Side-chain swaps in an antibody Fv against a lambdoid prophage tail fiber assembly protein

The target is the tail fiber assembly protein from a lambdoid prophage of Enterobacteriaceae, possibly one domain of it: MPAVEAAEAQRQSLIDAAMASISLIQLKLQAGRKLTQAETTRLNAVLDYIDAVTATDTSTAPDVIWPELPEA

The starting Fv, with VH and VL each numbered sequentially: VH: EVQLVQSGAEVKKPGASVKVSCKASGYNFTLYIIHWVRQAPGQGLEWIGGILPLLDMIFYRRKFQGRVTMTADTSTSTVYMELSSLRSEDTAVYYCARGMNISGSPLEYWGQGTLVTVSS VL: DVQVTQSPSSLSASVGDRVTITCRSSQSLLDEDGNNALSWYLHKPGKAPQLLIYEASNRDSGVPDRFSGSGSGTDFTLTISSLQPEDFATYYCQQDSVLPLTFGQGTKVEIK

This is the structural model for those sequences.
Amino acid sequence: MPAVEAAEAQRQSLIDAAMASISLIQLKLQAGRKLTQAETTRLNAVLDYIDAVTATDTSTAPDVIWPELPEA
Amino acid sequence: EVQLVQSGAEVKKPGASVKVSCKASGYNFTLYIIHWVRQAPGQGLEWIGGILPLLDMIFYRRKFQGRVTMTADTSTSTVYMELSSLRSEDTAVYYCARGMNISGSPLEYWGQGTLVTVSS
Amino acid sequence: DVQVTQSPSSLSASVGDRVTITCRSSQSLLDEDGNNALSWYLHKPGKAPQLLIYEASNRDSGVPDRFSGSGSGTDFTLTISSLQPEDFATYYCQQDSVLPLTFGQGTKVEIK
């Protein structure tokens, strides 16, 4: 199942990139600081994207259609 | 609707531990900090700590560090606060509360409170 | 830690009176968005605290308009324009700029 394995690797890569895109927001949370409204909105949008990527069916590889990461 | 339902009143001896539960419903459990706040008789409100289940981030007020443990069970949407080495001054009503947004405050939603009485 | 201090500790008032409570923070609560991380709560014995005001001046849903908040930076005020029988309670300010969350010592509003 090389095509499915490649699609599963792509899923993980997309999730990792999405998490990296909010790394400063995560740091601010770990420091116990209140997020701004803009930071909160972006965090929620990225989490929704990760949910959509996680739910994407890779059994149709290589014809998988991935959600797009929301722009900042 | 957002609801926080706490476990019932407890009577404990000094030196014991107490574990209070807070079951959440009506929202995505992992995305919000659940805070614990207590009020001893004749005293004001005191923040104890909080837990953000999404990232397993746990915050304790320094005064309670070493005596308090907070955990979350996402399968039951329940947060637990355990306070050990109980003293008479730990007698209080303990509240769980959820903030208005993911960063955890202001505290818009509150549990009904759990009376913990520590007596010999 | 950020400290918040209320004044007065208690007051006696009659129904219909205007009540003012102040809260001072040990450091500015103004955030990057220009919002103040200061909330006010009402608390009655045997009941959970109730959020009244958030971000210094916004009323929470369902809070009557006789409650108003003002101030910025380090100095904040809660005003009850015409005290009602259900308003006899203890009031707390609270900062949420940074953990630990900290509350004022409370202001008990009692019937004269």

All structures and outcomes here are computed, not measured, and real binding may differ.

1. Q: Would you keep the VH L31R variant or drop it? A: Keep it; predicted binding improves greatly. In CDR-H1, VH Leu31 rests against target Leu47. Arginine preserves that contact and adds salt bridges to target Asp48 and Asp51, probably succeeding because its long stem suits the leucine while its charged tip reaches the acids. Elsewhere, target Lys34 changes salt-bridge partner from VL Asp96 to VL Asp31. This variant becomes the parent, the best design so far, on which further swaps are made.

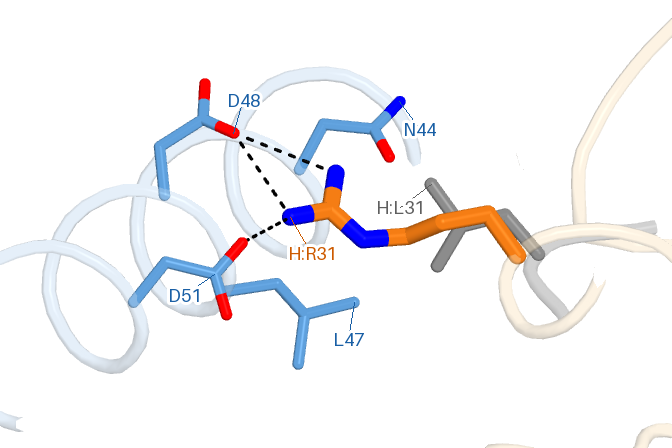
VH L31R beside target Leu47, Asp48 and Asp51, with the old side chain gray, the new one orange and target residues blue. The close-ups each come from a single predicted structure, whose polar contacts are dashed; only those that persist from model to model count as bonds in the text.

2. Q: Would the VL D33Y variant bind the target less well than the parent? A: Yes, it is predicted to bind less well. VL Asp33, in CDR-L1, touches target Thr36 and hydrogen-bonds to the backbone of target Gln37. Tyrosine keeps only the Thr36 contact. VL Glu32 also leaves Thr36, and target Lys34 switches back to VL Asp96, so the cost may reflect a wider disturbance than the missing hydrogen bond. The parent stays.

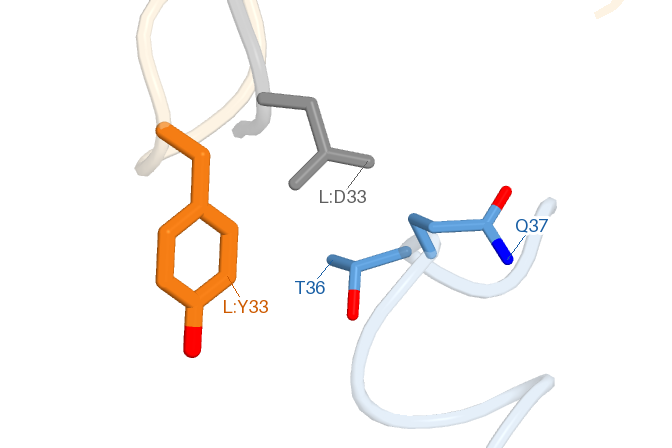
VL D33Y with target Thr36 and Gln37.

3. Q: Does VH R31N + VL A37D make this binder stickier to the target? A: No, it is modelled as less sticky. In CDR-L1, VL Asp37 forms a salt bridge with target Lys34, which alanine only grazed. VH Asn31 still meets target Leu47 but cannot bridge to Asp48 and Asp51. That loss plausibly outweighs the gain, though the swaps are not tested separately. Neither is kept.

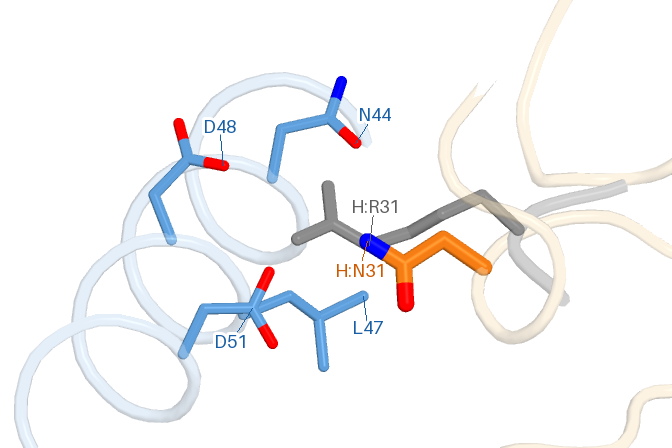
VH R31N with target Leu47, Asp48 and Asp51.

4. Q: Would you keep the VL L99Q variant or drop it? A: Either way; predicted binding hardly shifts. At this CDR-L3 position, both leucine and glutamine lie against target Gly32 and share a backbone-to-backbone hydrogen bond with it. Such a bond needs no particular side chain, which may explain the tolerance. The parent retains leucine.

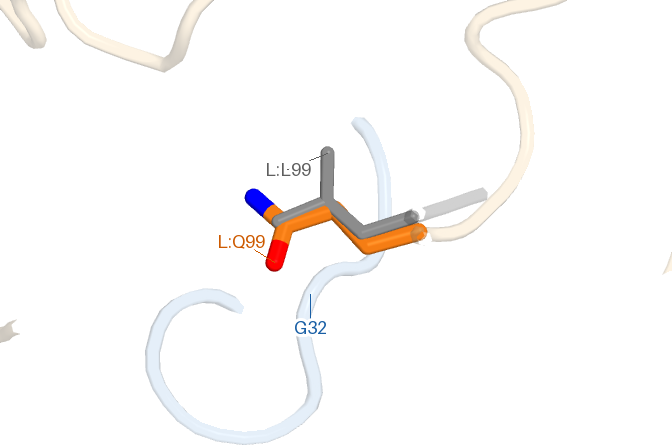
VL L99Q with target Gly32.

5. Q: Would VH R31D + VH S103L bind less well than the parent? A: Yes, far less well, according to the prediction. In the parent, VH Arg31 pairs with target Asp48 and Asp51, and VH Ser103 in CDR-H3 touches target Leu35. The variant cannot be placed reliably on the target, so its contacts are unknown. Repulsion between the new aspartate and the target's acids is a reasonable guess, but the bulkier leucine could also contribute. Both swaps are dropped.

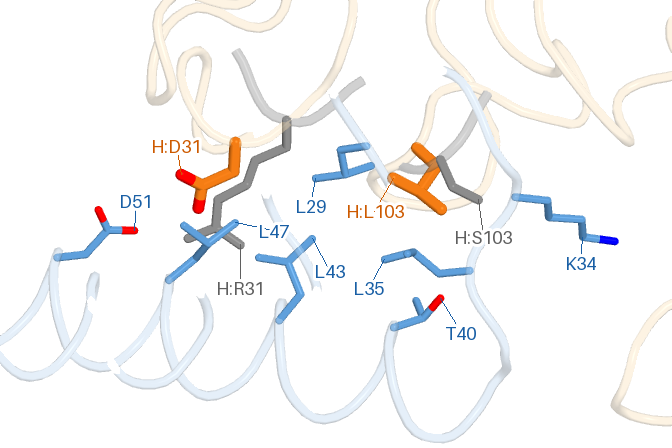
VH R31D + VH S103L with target residues including Leu35, Leu47 and Asp51.

6. Q: Does VH I102V make the binder stickier? A: No, it is expected to be about equally sticky. VH Ile102, in CDR-H3, makes a hydrophobic contact with target Leu43. Valine is one carbon smaller and still reaches it, so that carbon seems dispensable. Isoleucine stays.

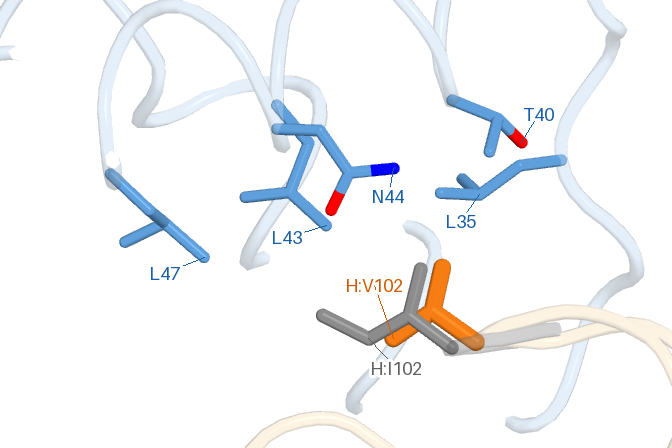
VH I102V with target Leu43 and its neighbors.

7. Q: Would you keep VH S103E + VL D31Q or drop it? A: Either way; computed binding is about the same. VH Glu103 holds serine's contact with target Leu35 and adds a salt bridge to target Lys34 and a hydrogen bond to target Thr40. In CDR-L1, VL Gln31 touches Lys34 without the bridge that aspartate made, while VL Asp96 regains its own. Rearranging acids around this lysine may simply balance out. The parent is unchanged.

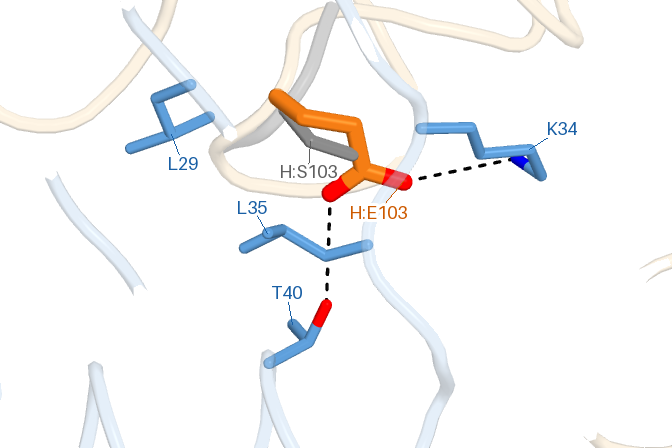
VH S103E with target Lys34, Leu35 and Thr40.

8. Q: Would VH R31V + VL S97N bind less well than the parent? A: Yes, predicted binding is far weaker. VH Val31 keeps the contact with target Leu47 but forfeits the bridges to Asp48 and Asp51. In CDR-L3, VL Asn97 preserves serine's backbone hydrogen bond with target Lys34. Elsewhere, VL Glu55 loses its bridge to Lys34, and new contacts, including a hydrogen bond from VH Asn28 to target Asp51, do not compensate. Losing arginine is the likelier cause, although neither swap is isolated. Both are discarded.

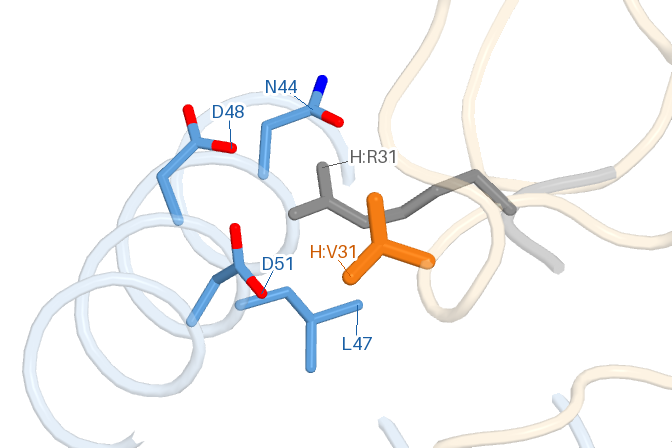
VH R31V with target Leu47, Asp48 and Asp51.

9. Q: Does VH F59Y make the binder stickier? A: No, it is modelled as about equally sticky. Either ring at this CDR-H2 position lies against target Leu29 and Gln30, and tyrosine adds a hydrogen bond to the Leu29 backbone. A hydroxyl must give up bonds to water to make one at an interface, which may leave little net gain. Phenylalanine stays.

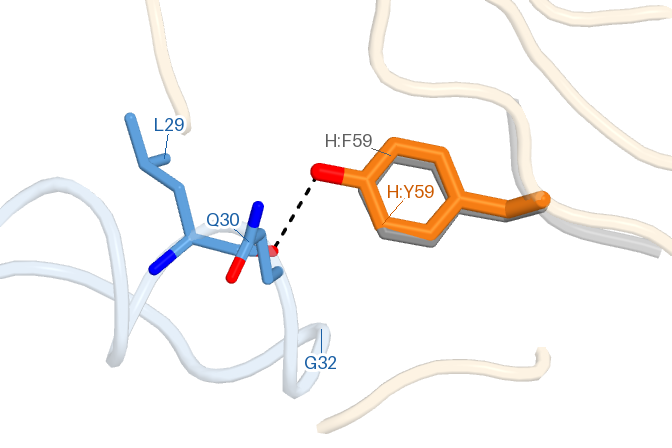
VH F59Y with target Leu29, Gln30 and Gly32.

10. Q: Would you keep VH G104L + VL A37D or drop it? A: Keep it; predicted binding improves. VH Gly104 in CDR-H3 has no lasting contact with the target, whereas leucine settles against target Arg33 and Lys34, whose long stems offer nonpolar surface. VL Asp37 turns alanine's glancing contact with Lys34 into a salt bridge. That lysine also gains VL Asp96 as a partner and loses VL Asp31 and VL Glu55. Added packing, altered charge pairing or both could be responsible. The pair enters the parent.

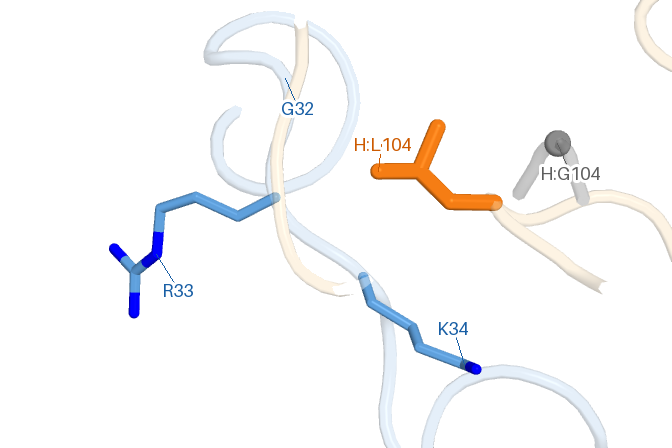
VH G104L with target Gly32, Arg33 and Lys34.

11. Q: Would the VH L54V variant bind less well than the parent? A: No, it is predicted to bind better. Both leucine and valine touch target Leu47 from CDR-H2. Nearby, VH Leu55 gains contact with target Leu43, while VH Arg31 loses a hydrogen bond to the Leu47 backbone. The smaller side chain may let the loop fit more snugly, but the contacts give no clear explanation. VH Val54 is carried forward.

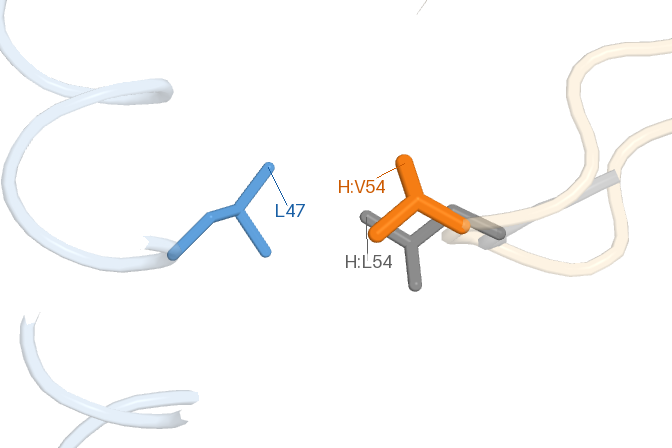
VH L54V with target Leu47.

12. Q: Does VL D33Y make the present parent stickier? A: No, it is computed to be about equally sticky. As in trial 2, tyrosine touches target Thr36 and gives up the hydrogen bond to the Gln37 backbone. This time no neighboring contacts are lost, and VL Asp96 adds packing against target Lys34. The cost of this swap therefore seems to depend on its surroundings. Aspartate stays.

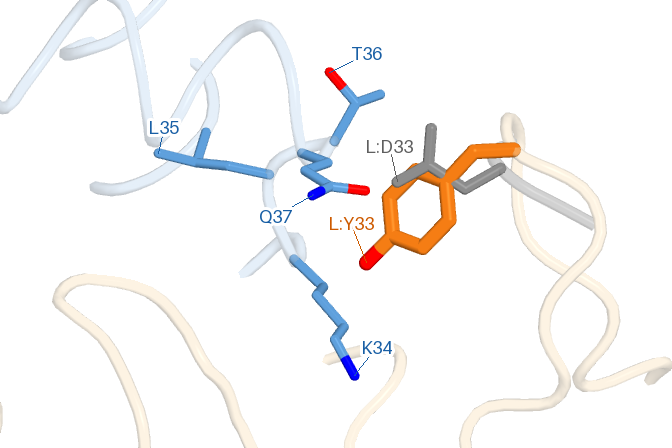
VL D33Y with target Lys34, Thr36 and Gln37.

13. Q: Would you keep the VH M57L variant or drop it? A: Either way; expected binding barely moves. VH Met57, in CDR-H2, spans target Gln26, Leu29 and Gln30. The shorter leucine no longer reaches Gln26, suggesting that nonpolar cover over Leu29 and Gln30 is sufficient here. The parent keeps methionine.

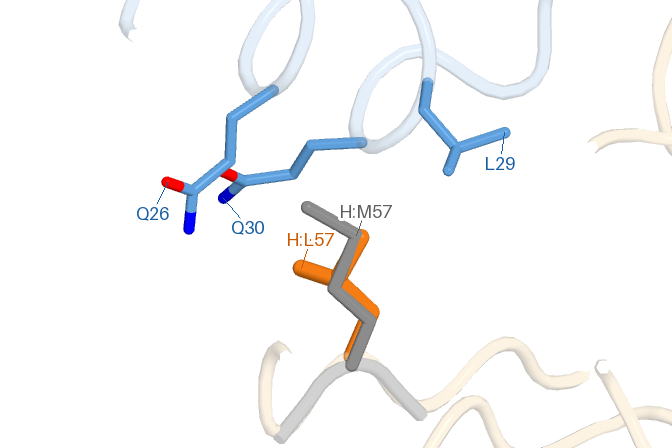
VH M57L with target Gln26, Leu29 and Gln30.

14. Q: Would VH S105A + VL E32R bind less well than the parent? A: No, it is predicted to bind about as well. Serine and alanine at VH 105, in CDR-H3, both just brush target Lys34. VL Glu32, in CDR-L1, bridges to target Lys28 and touches Thr36, but sits near the like-charged target Glu39. Arginine loses those interactions and brings its own positive charge near Lys28. With both charges on this patch, perhaps neither residue is ideal, though the contacts do not fully explain the even result. Neither swap is adopted.

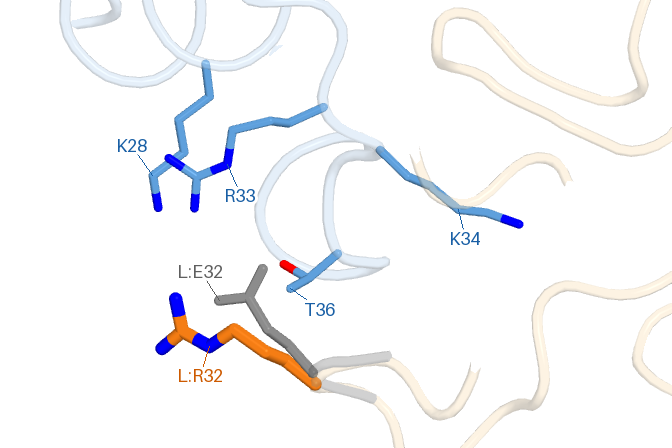
VL E32R with target Lys28 and Thr36.

15. Q: Does VH L104P make the binder stickier? A: No, about equally sticky in the prediction. Proline lies against target Arg33 and Lys34 as leucine does, and a backbone hydrogen bond to Lys34 appears, while VL Asp37 loses its salt bridge. Smaller packing changes go in both directions. Either nonpolar residue seems able to cover this spot, and leucine remains.

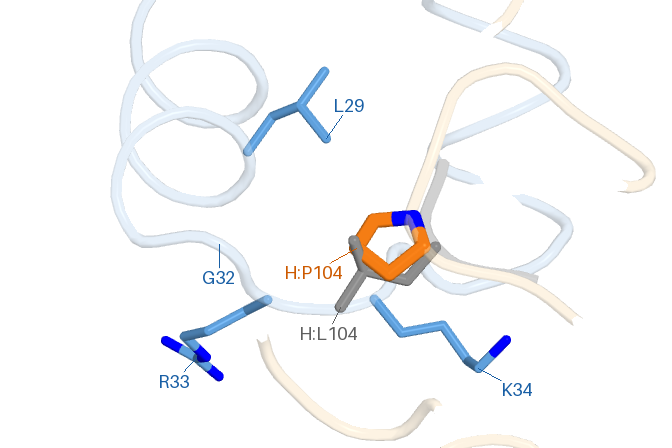
VH L104P with target Arg33 and Lys34.

16. Q: Would you keep VL D37W + VL L99D or drop it? A: Drop it; predicted binding suffers. VL Trp37 touches target Lys34 but cannot form a salt bridge, while VL Asp99 retains leucine's contacts with target Gly32. VH Leu104 gains a backbone hydrogen bond to Lys34 but loses its packing against target Arg33 and Lys34, and VL Glu32 loses its bridge to target Lys28. The large ring may crowd the site, though the new charge at VL 99 could share the blame. The parent stands.

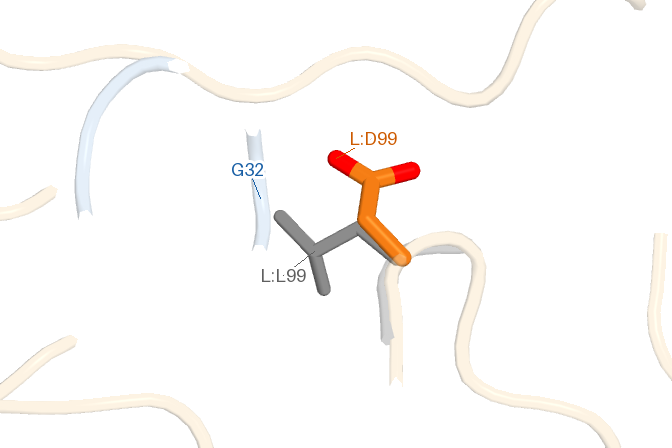
VL L99D with target Gly32.

17. Q: Would VH S103D + VH E108R bind less well than the parent? A: No, modelled binding is about the same. VH Asp103 keeps serine's packing and hydrogen bond to the backbone at target Leu35, and touches Lys34 without forming a salt bridge. Farther along CDR-H3, neither glutamate nor arginine at VH 108 engages the target steadily. The interface changes little, which fits the outcome, and neither swap is kept.

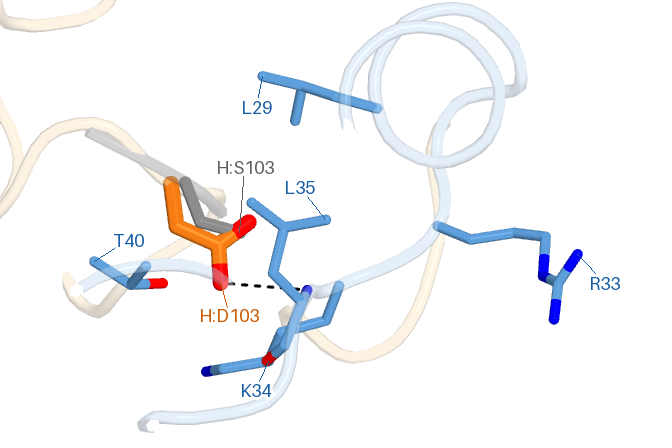
VH S103D with target Lys34 and Leu35.

18. Q: Does VH R31N + VH V54L make the binder stickier? A: No, it is predicted to be far less sticky. VH Arg31 hydrogen-bonds to target Asn44, lies along Leu47 and bridges to Asp48 and Asp51; asparagine holds none of these. VH Leu54 still touches target Leu47, but VH Leu55 loses target Leu43. Since VH V54L undoes the gain of trial 11, both swaps probably contribute, and both are dropped.

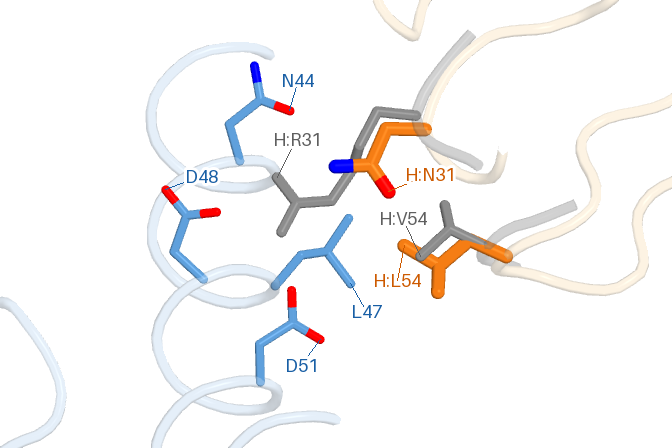
VH R31N + VH V54L with target Asn44, Leu47, Asp48 and Asp51.

The best design overall is the parent from trial 11, carrying VH L31R + VH L54V + VH G104L + VL A37D. Its interface is modelled with confidence, and it is predicted to bind far better than the start: VH: EVQLVQSGAEVKKPGASVKVSCKASGYNFTRYIIHWVRQAPGQGLEWIGGILPVLDMIFYRRKFQGRVTMTADTSTSTVYMELSSLRSEDTAVYYCARGMNISLSPLEYWGQGTLVTVSS VL: DVQVTQSPSSLSASVGDRVTITCRSSQSLLDEDGNNDLSWYLHKPGKAPQLLIYEASNRDSGVPDRFSGSGSGTDFTLTISSLQPEDFATYYCQQDSVLPLTFGQGTKVEIK

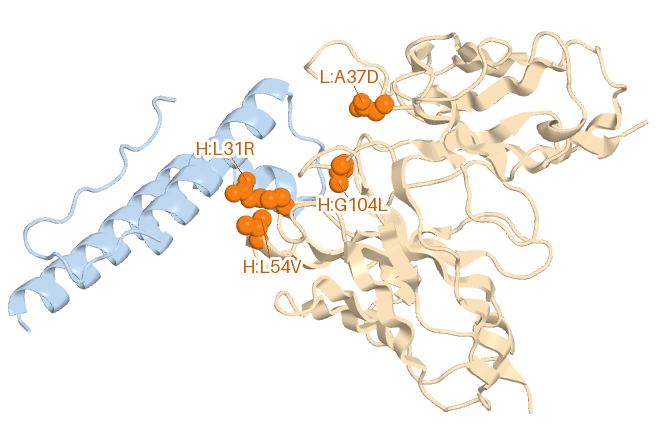
The whole final complex, with the target pale blue, the binder pale orange and side chains that differ from the start as orange spheres.

Above all, the predictions favor arginine at VH 31, where a long, positive side chain can lie along target Leu47 and reach Asp48 and Asp51. Beside it they prefer valine to leucine at VH 54. Nonpolar side chains at VH 55, 57, 59 and 102 cover target Gln26, Leu29, Gln30 and Leu43, and conservative swaps at the last three of these VH positions make little difference.

Around target Arg33 and Lys34, the predictions favor leucine or proline at VH 104 together with aspartate at VL 37, while VL Asp96 also pairs with the lysine. VL 97 and VL 99 hold target Lys34 and Gly32 through backbone hydrogen bonds that survive the swaps tried. VH 103 accepts serine or an acid in the combinations tested, and aspartate is the safer choice at VL 33.

The main thing to avoid is a short neutral or acidic residue at VH 31: every variant that replaces the arginine has weaker predicted binding, although each carries a second swap. Tryptophan at VL 37 combined with aspartate at VL 99 is also disfavored. Finally, an extra hydrogen bond or salt bridge does not by itself promise better predicted binding, so weigh each against what the binder gives up to make it.